# Substitutions in a nanobody against a bacterial dihydrofolate reductase

The target is dihydrofolate reductase from a Bacteroidota bacterium.

Target sequence: MGKIILNLAISLDGFMADEAGGVDWLNDFLRPDEDYGMKDFFTQCGTAIMGSKTYEQTLSFNYWYGDMEGVVFTSKELPPLEGRTIHFVDGDPATIVKGLRKKHKDSWLVGGASLIAQFVNNHLLDELIVTVVPRLIGKGIGLCPDINEIQKLRLMENKRFDDGVVQLKYSIDH

Starting nanobody, numbered sequentially along the chain: QVQLVESGGGLVQVGGSLRLSCVVSGSSSLLYLMGWYRQAPGKRREMVADIIGFFPANYAGSVKGRFTISRDNAKKTSYLQMNNVKPEDTGVYYCRLPDRGDYWGQGTQVTVSS

Predicted starting complex, target first:
Amino acid sequence: MGKIILNLAISLDGFMADEAGGVDWLNDFLRPDEDYGMKDFFTQCGTAIMGSKTYEQTLSFNYWYGDMEGVVFTSKELPPLEGRTIHFVDGDPATIVKGLRKKHKDSWLVGGASLIAQFVNNHLLDELIVTVVPRLIGKGIGLCPDINEIQKLRLMENKRFDDGVVQLKYSIDH
Amino acid sequence: QVQLVESGGGLVQVGGSLRLSCVVSGSSSLLYLMGWYRQAPGKRREMVADIIGFFPANYAGSVKGRFTISRDNAKKTSYLQMNNVKPEDTGVYYCRLPDRGDYWGQGTQVTVSS
């Protein structure tokens, strides 16, 4: 059965981005010889799940997530991307996730922060992969700022890299 | 001011190779999201390759397996390695930084001859 996976990078002090939404603190880690497992992860996943703001950014850049299908949670009428299978949904995330779990491949919860909080708060997220970058940025957009209760994680894997990056993989108990 | 300057274009024989460069000036965070586009005479500008953050590069189907996008953040330079070129690869090649202003270079001509 397909899993719902959150996979993102954070600063050591817990931020996904600076206050302006920027990620300049990642620049030293954009290396040609190390992708922190992202190529394999794109092969593992068949669906990219996102909110409307994240999709609108995708439109503005004309970018897409490899060969994945899209699920976009929105009440807006948004244009499709040519050559991509994208489902625009305005329903209960739990119902949508039930269908995604029947798929062979996993689904990637891309973002944004509001949708991440909804998935966490409704116990829809199965795994969390966090790539911790050895930087302190002091302020910014935190990981899961609007969760409504403490949730238990179980460590599945950890990996350190020679540049000081540490990647942690957790399962989430429901 | 952000500026993008392409170079490395020219005449190349069918089956040959060419490496394009795009040097970026005016910003410290420029290579997180970038792409290469091309425009053949009489055709619309089309995506050739792009890269974002740690994500695998995307390629147009017509160039997949033959072209490689890369970047060197220390030099603020993106590269497009073009191998096994075909006549349909002829066109003007542009680099693009879509983030925070949607910047384009002036273009460099690639002409593939038999």
């Amino acid at each position: 059965m397909g899993k719902i996976i959150l996979n993102l990078a954070i600063s050591l002090d817990g931020f996904m981005a600076d206050e302006a939404g920027g990620v300049d603190w990642l620049n030293d880690f954009l290396r040609p010889d190390e992708d922190y497992g992202m190529k394999d992860f794109f092969t593992q996943c068949g669906t990219a799940i996102m909110g409307s703001k994240t999709y609108e950014q995708t439109l503005s850049f004309n970018y897409w997530y490899g060969d994945m299908e899209g699920v976009v949670f929105t009440s807006k009428e948004l244009p499709p991307l040519e050559g991509r299978t994208i489902h625009f949904v305005d329903g209960d995330p739990a119902t949508i996730v039930k269908g995604l779990r029947k798929k062979h491949k996993d689904s990637w919860l891309v973002g944004g922060a509001s949708l991440i909080a909804q998935f966490v708060n409704n116990h829809l997220l199965d795994e969390l992969i966090v790539t911790v970058v050895p930087r302190l940025i002091g302020k910014g957009i935190g990981l899961c700022p609007d969760i409504n209760e403490i949730q238990k994680l179980r460590l599945m894997e950890n990996k350190r890299f020679d540049d000081g990056v540490v990647q942690l993989k957790y399962s989430i108990d429901h | 001011q952000v500026q993008l300057v392409e170079s490395g274009g020219g005449l190349v024989q069918v089956g040959g190779s060419l490496r394009l460069s795009c040097v970026v000036s005016g910003s410290s965070s420029l290579l997180y999201l970038m792409g290469w586009y091309r425009q053949a005479p009489g055709k619309r500008r089309e995506m050739v390759a792009d890269i974002i953050g740690f994500f695998p590069a995307n390629y147009a189907g017509s160039v997949k397996g033959r072209f490689t996008i890369s970047r060197d953040n220390a030099k603020k330079t993106s590269y497009l390695q073009m191998n096994n070129v075909k006549p349909e690869d002829t066109g003007v090649y542009y680099c693009r930084l879509p983030d925070r202003g949607d910047y384009w270079g002036q273009g460099t001509q690639v002409t593939v001859s038999s």

All structures and binding outcomes here are computed, and none has been measured.

1. Given S29V, D50E and R96P, predicted binding drops below that of the starting design, which stays the running best. Originally, binder S29 hydrogen-bonds to target D24, D50 rests against target Y63, and R96 grazes target S60 and F61. The variant cannot be placed reliably, so its contacts are unknown, though valine lacks the hydroxyl that serine offers.

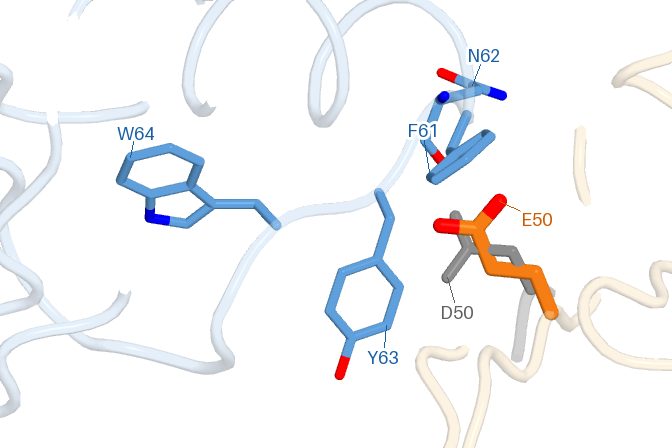
D50E near target F61, N62, Y63 and W64, with the old side chain gray, the new one orange and target residues blue. Here and below, any dashes link polar atoms that lie close in one sampled model; the description keeps to bonds found in a majority of the models.

2. With I52Y and F54W in place, the binder is predicted to outbind the running best, and both substitutions carry forward. Position 52 stays against target Y63. The larger W54 keeps target L26, L30 and Y36, adds A9, D35, M38 and T131, and hydrogen-bonds to the target F29 backbone, which a phenylalanine ring cannot do. Binder R96 and D99 also gain contacts with target F61. Fuller occupation of the pocket plausibly helps, but neither substitution is tested alone.

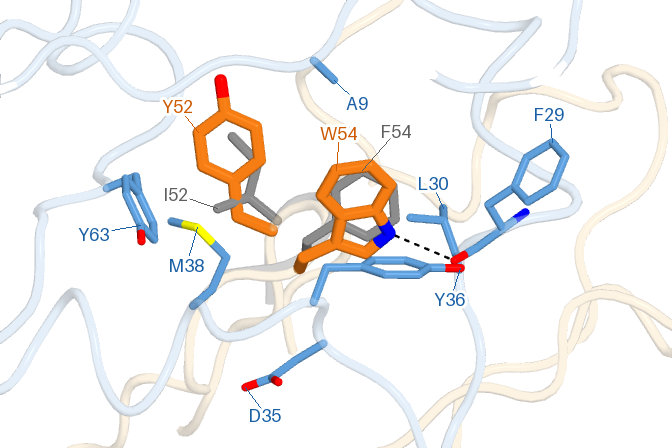
F54W and I52Y with target A9, F29, L30, Y36, M38 and Y63.

3. Y32T with F55V likely disfavors complex formation, by a large computed margin. Binder Y32 lies against target V23 and L30, which threonine only brushes. V55 retains target F42 and Y63 but gives up M38, Y65 and W108, and binder R96 loses its hydrogen bonds to the target backbone. The cost could come from either site.

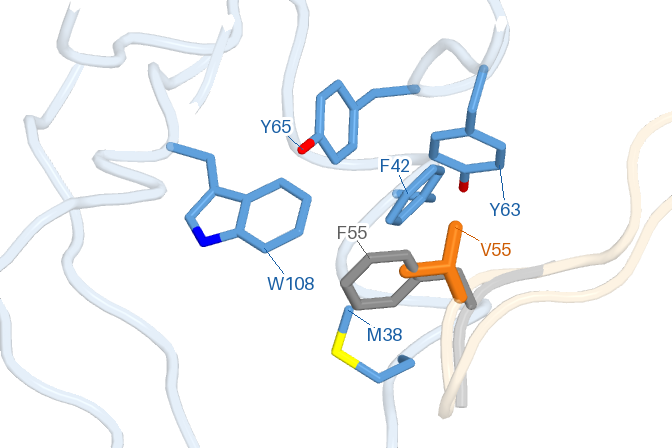
F55V among target M38, F42, Y63, Y65 and W108.

4. Predicted binding falls given L33R, D50K and F55Y. R33 and Y55 keep their predecessors' partners, while K50 leaves target Y63 to hydrogen-bond with the backbone of F61 and N62. Meanwhile, binder R96 loses its bond to target F61, and D99 its contact there. Two new positive charges near R96 may unsettle that patch.

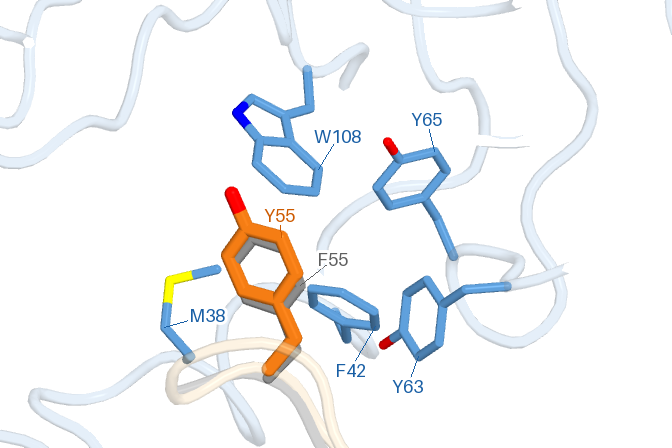
F55Y with target M38, F42, Y63, Y65 and W108.

5. With Y52I, F55H and R96K, the modelled binder appears to underperform the running best. I52 still touches target Y63, and H55 hydrogen-bonds to that residue while losing target M38. K96 does not reproduce arginine's bonds to the target S60 and F61 backbone, and the salt bridge from binder R100 to target D24 disappears. These losses may outweigh the new bond.

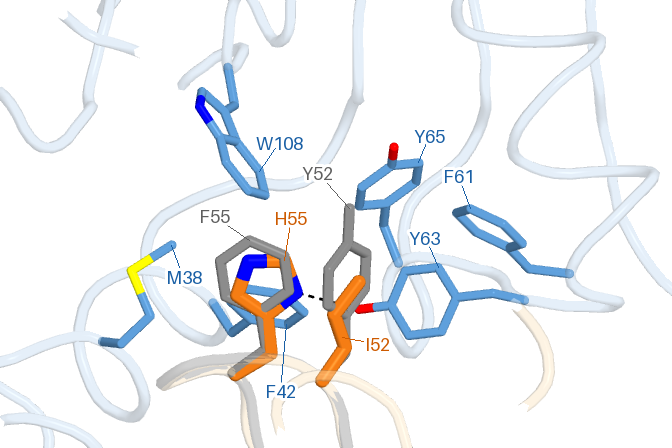
F55H and Y52I near target M38, F42, F61 and Y63.

6. Y32F with P56F is predicted to strongly disfavor complex formation. In the running best, binder Y32 meets target V23 and L30, and P56 sits against target K39 and F42. The variant has no dependable placement to inspect. Proline restrains the backbone, so a bulky replacement might reshape CDR2 or crowd the target helix.

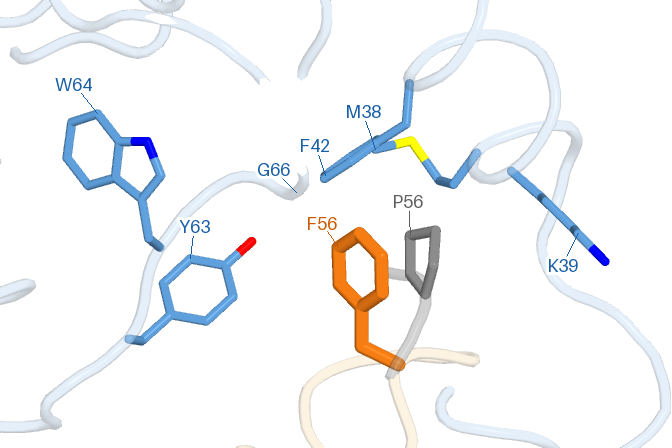
P56F beside target M38, K39, F42 and Y63.

7. Given L33Y and D99N, expected binding drops. Y33 keeps leucine's contact with target F61, adds a hydrogen bond to its backbone and reaches target Y63. However, N99 now only skims F61, binder D50 loses target Y63, and binder W54 loses target L26. The tyrosine may gain its contacts at its neighbors' expense.

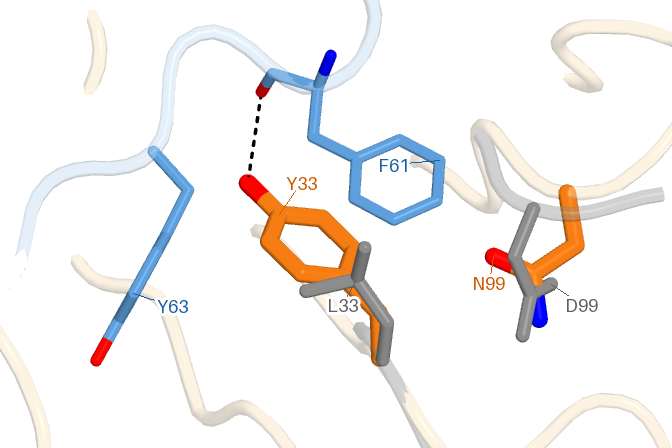
L33Y and D99N with target F61 and Y63.

8. With D50L and P56W in place, the binder is predicted to fall far short of the running best. Leucine removes a charge beside target Y63, and tryptophan puts a large ring where proline meets target K39 and F42. The new arrangement is too uncertain to read. Both designs with an aromatic at 56 fare badly, suggesting limited room, although each carries another substitution.

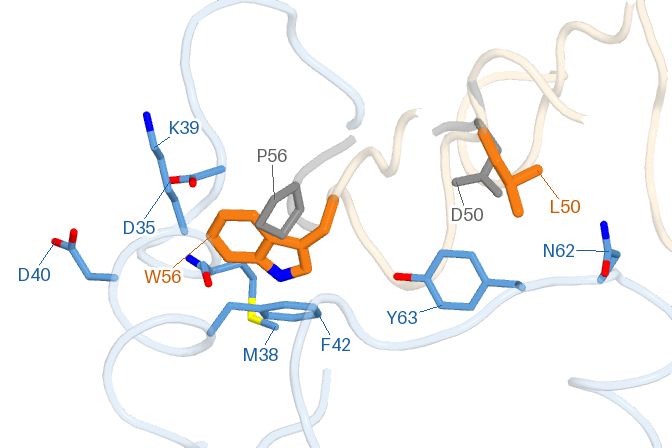
P56W and D50L, overlaid on the earlier design's pose, near target K39, F42 and Y63.

9. S29D, D50F and R96K together likely disfavor complex formation in the model. D29 stays against target D24 but loses serine's hydrogen bond and brings two acids together. F50 adds target F61 to its Y63 contact. K96 again makes no lasting contact, suggesting that arginine's branched donor group better suits the target backbone. Binder N58 also loses its bond to target W64.

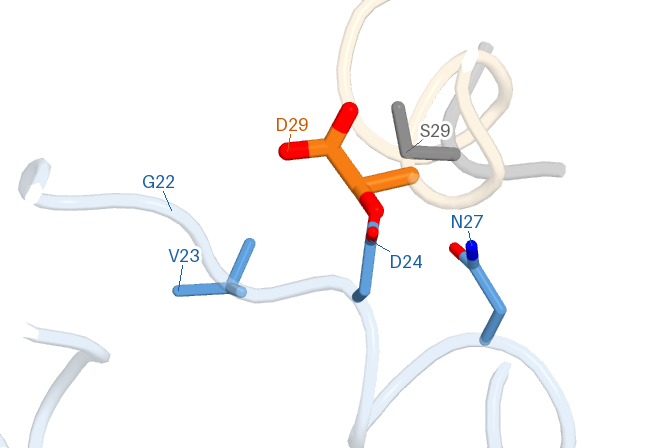
S29D near target G22, V23, D24 and N27.

10. Predicted binding drops sharply given G53D, F55M and P98E. Beforehand, binder G53 lightly touches target L30, F55 sits among mostly aromatic target residues, and P98 lies on target F61. No trustworthy complex emerges for the variant. Placing acids beside hydrophobic residues could be costly, as could changing the loops' glycine and proline.

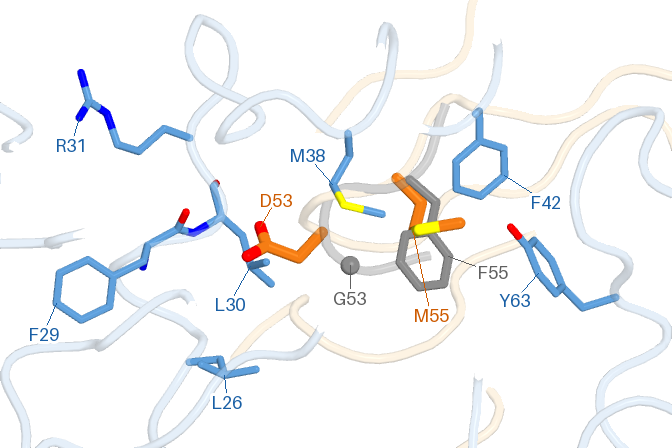
F55M and G53D, overlaid on the earlier design's pose, near target L30, M38, F42 and Y63.

11. With Y52F and F55G, the modelled binder appears to trail the running best by a wide margin. F52 preserves the contact with target Y63. Glycine leaves only glancing contact with target M38 and F42, and binder P56 loses target K39. An emptied site or a looser loop at 55 is a plausible cause, though Y52F may contribute.

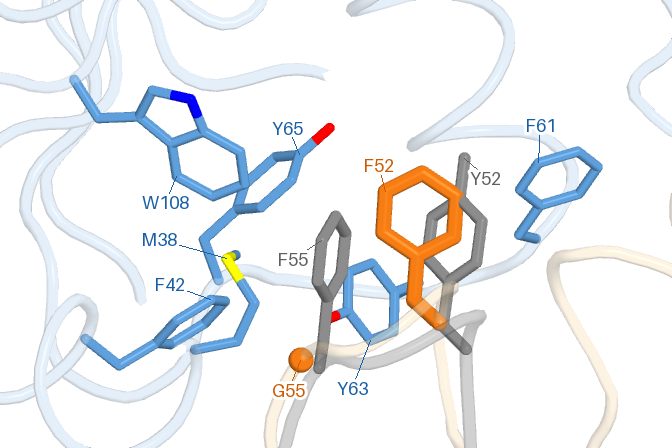
F55G and Y52F with target M38, F42, Y63 and W108.

12. S29K with N58L is expected to disfavor complex formation. K29 touches target D24 without serine's hydrogen bond, and L58 trades a bond to the target W64 backbone for contact with Y63. Binder R96 and D99 also lose interactions with target F61. The new packing apparently does not repay these losses.

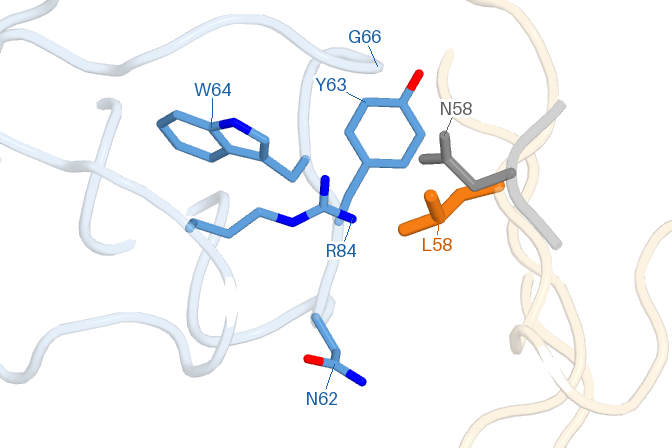
N58L near target N62, Y63, W64 and G66.

13. Given L33T and R100K, computed binding declines. Both positions keep their partners: T33 touches target F61, and K100 forms a salt bridge with target D24. Binder R96 loses its bond to F61, but CDR2 gains contacts with target F61 and Y63, so the contacts do not clearly explain the result.

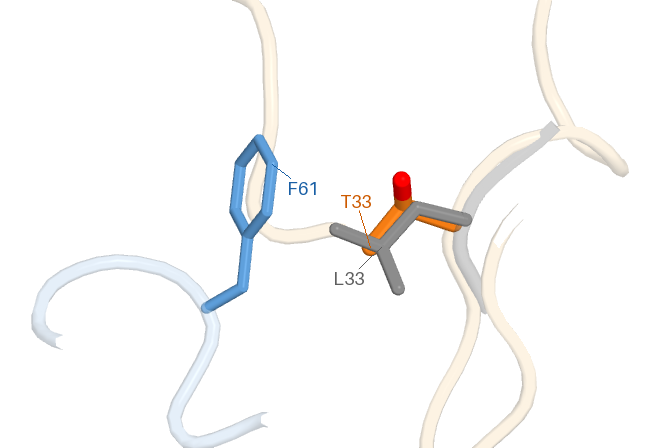
L33T beside target F61.

14. With F55N alone, the binder is predicted to outbind the running best by a large margin, and the substitution carries forward. Asparagine keeps target F42, gives up M38, Y65 and W108, and hydrogen-bonds to Y63. Binder Y37 gains a bond to target N62, while binder N73 loses one to target N27. A compact amide may let the binder settle more favorably. H55 also bonds to Y63, in a design that fares worse, so that bond is no guarantee.

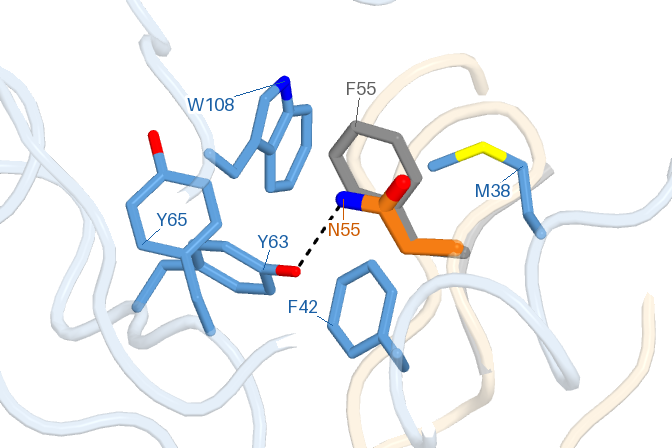
F55N among target M38, F42, Y63, Y65 and W108.

15. S29F, N58I and P98A likely disfavor complex formation, with a large predicted loss. Position 29, by now without a stable partner, gains contact with target N27, and A98 stays on target F61. I58 forfeits the bond to the target W64 backbone, as L58 does. Binder L31 moves onto target V23, L26 and L30 while binder W54 loses the latter two, which suggests a disturbed tryptophan pocket.

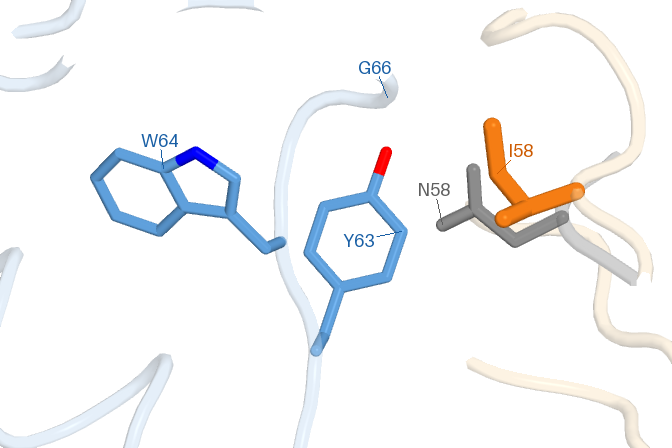
N58I with target Y63, W64 and G66.

16. Given L31G, Y32M and M34V, predicted binding rises, and all three substitutions are kept. G31 just brushes target L30, where leucine has no lasting contact. M32 keeps target V23 but releases L30, and position 34 remains off the interface. Binder S28 gains hydrogen bonds to target D24 and N27, and S29 gains one to N27. The benefit may come from CDR1 repositioning, and no single substitution can be credited.

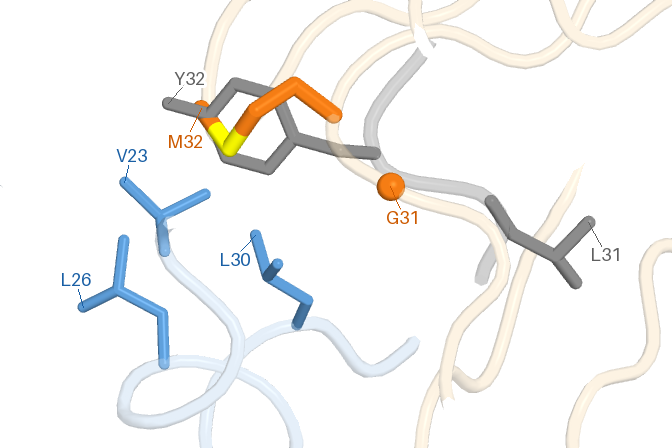
Y32M and L31G near target V23, L26 and L30.

Design 16 is the best overall, combining L31G, Y32M, M34V, I52Y, F54W and F55N. It is predicted to bind far better than the start, with a confidently modelled interface.

Final sequence: QVQLVESGGGLVQVGGSLRLSCVVSGSSSLGMLVGWYRQAPGKRREMVADIYGWNPANYAGSVKGRFTISRDNAKKTSYLQMNNVKPEDTGVYYCRLPDRGDYWGQGTQVTVSS

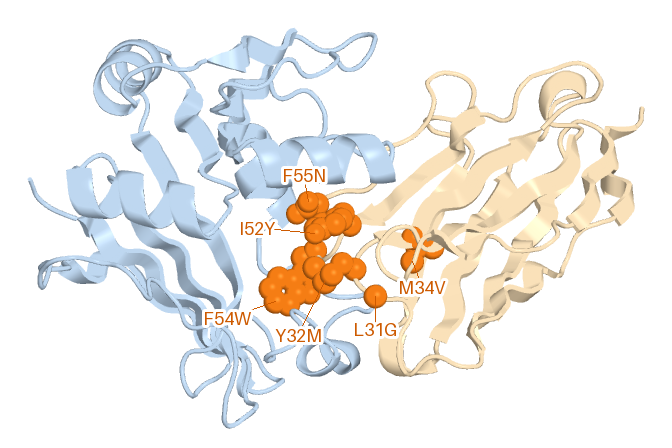
The final complex, with the target pale blue, the binder pale orange and side chains that differ from the start as orange spheres.

For this target, the predictions favor an interface built around CDR2. That means tryptophan at binder position 54, in the pocket lined by target L26, L30, Y36 and M38, and tyrosine at 52 against target F61 and Y63. It also means asparagine at 55, the only substitution tested alone, along with compact P56 and an N58 that bonds to the target W64 backbone. Around this core, they favor binder L33, R96, P98 and D99 at target F61, and serines at 28 and 29 facing target D24 and N27.

They disfavor designs with aromatics at 56, aliphatic residues at 58, lysine or proline at 96, glycine or valine at 55, or replacements for S29 or D50. Each of those warnings comes from combined substitutions, so treat it as a tendency. Extra contacts at one position do not reliably improve predicted binding, so check what the neighboring residues lose.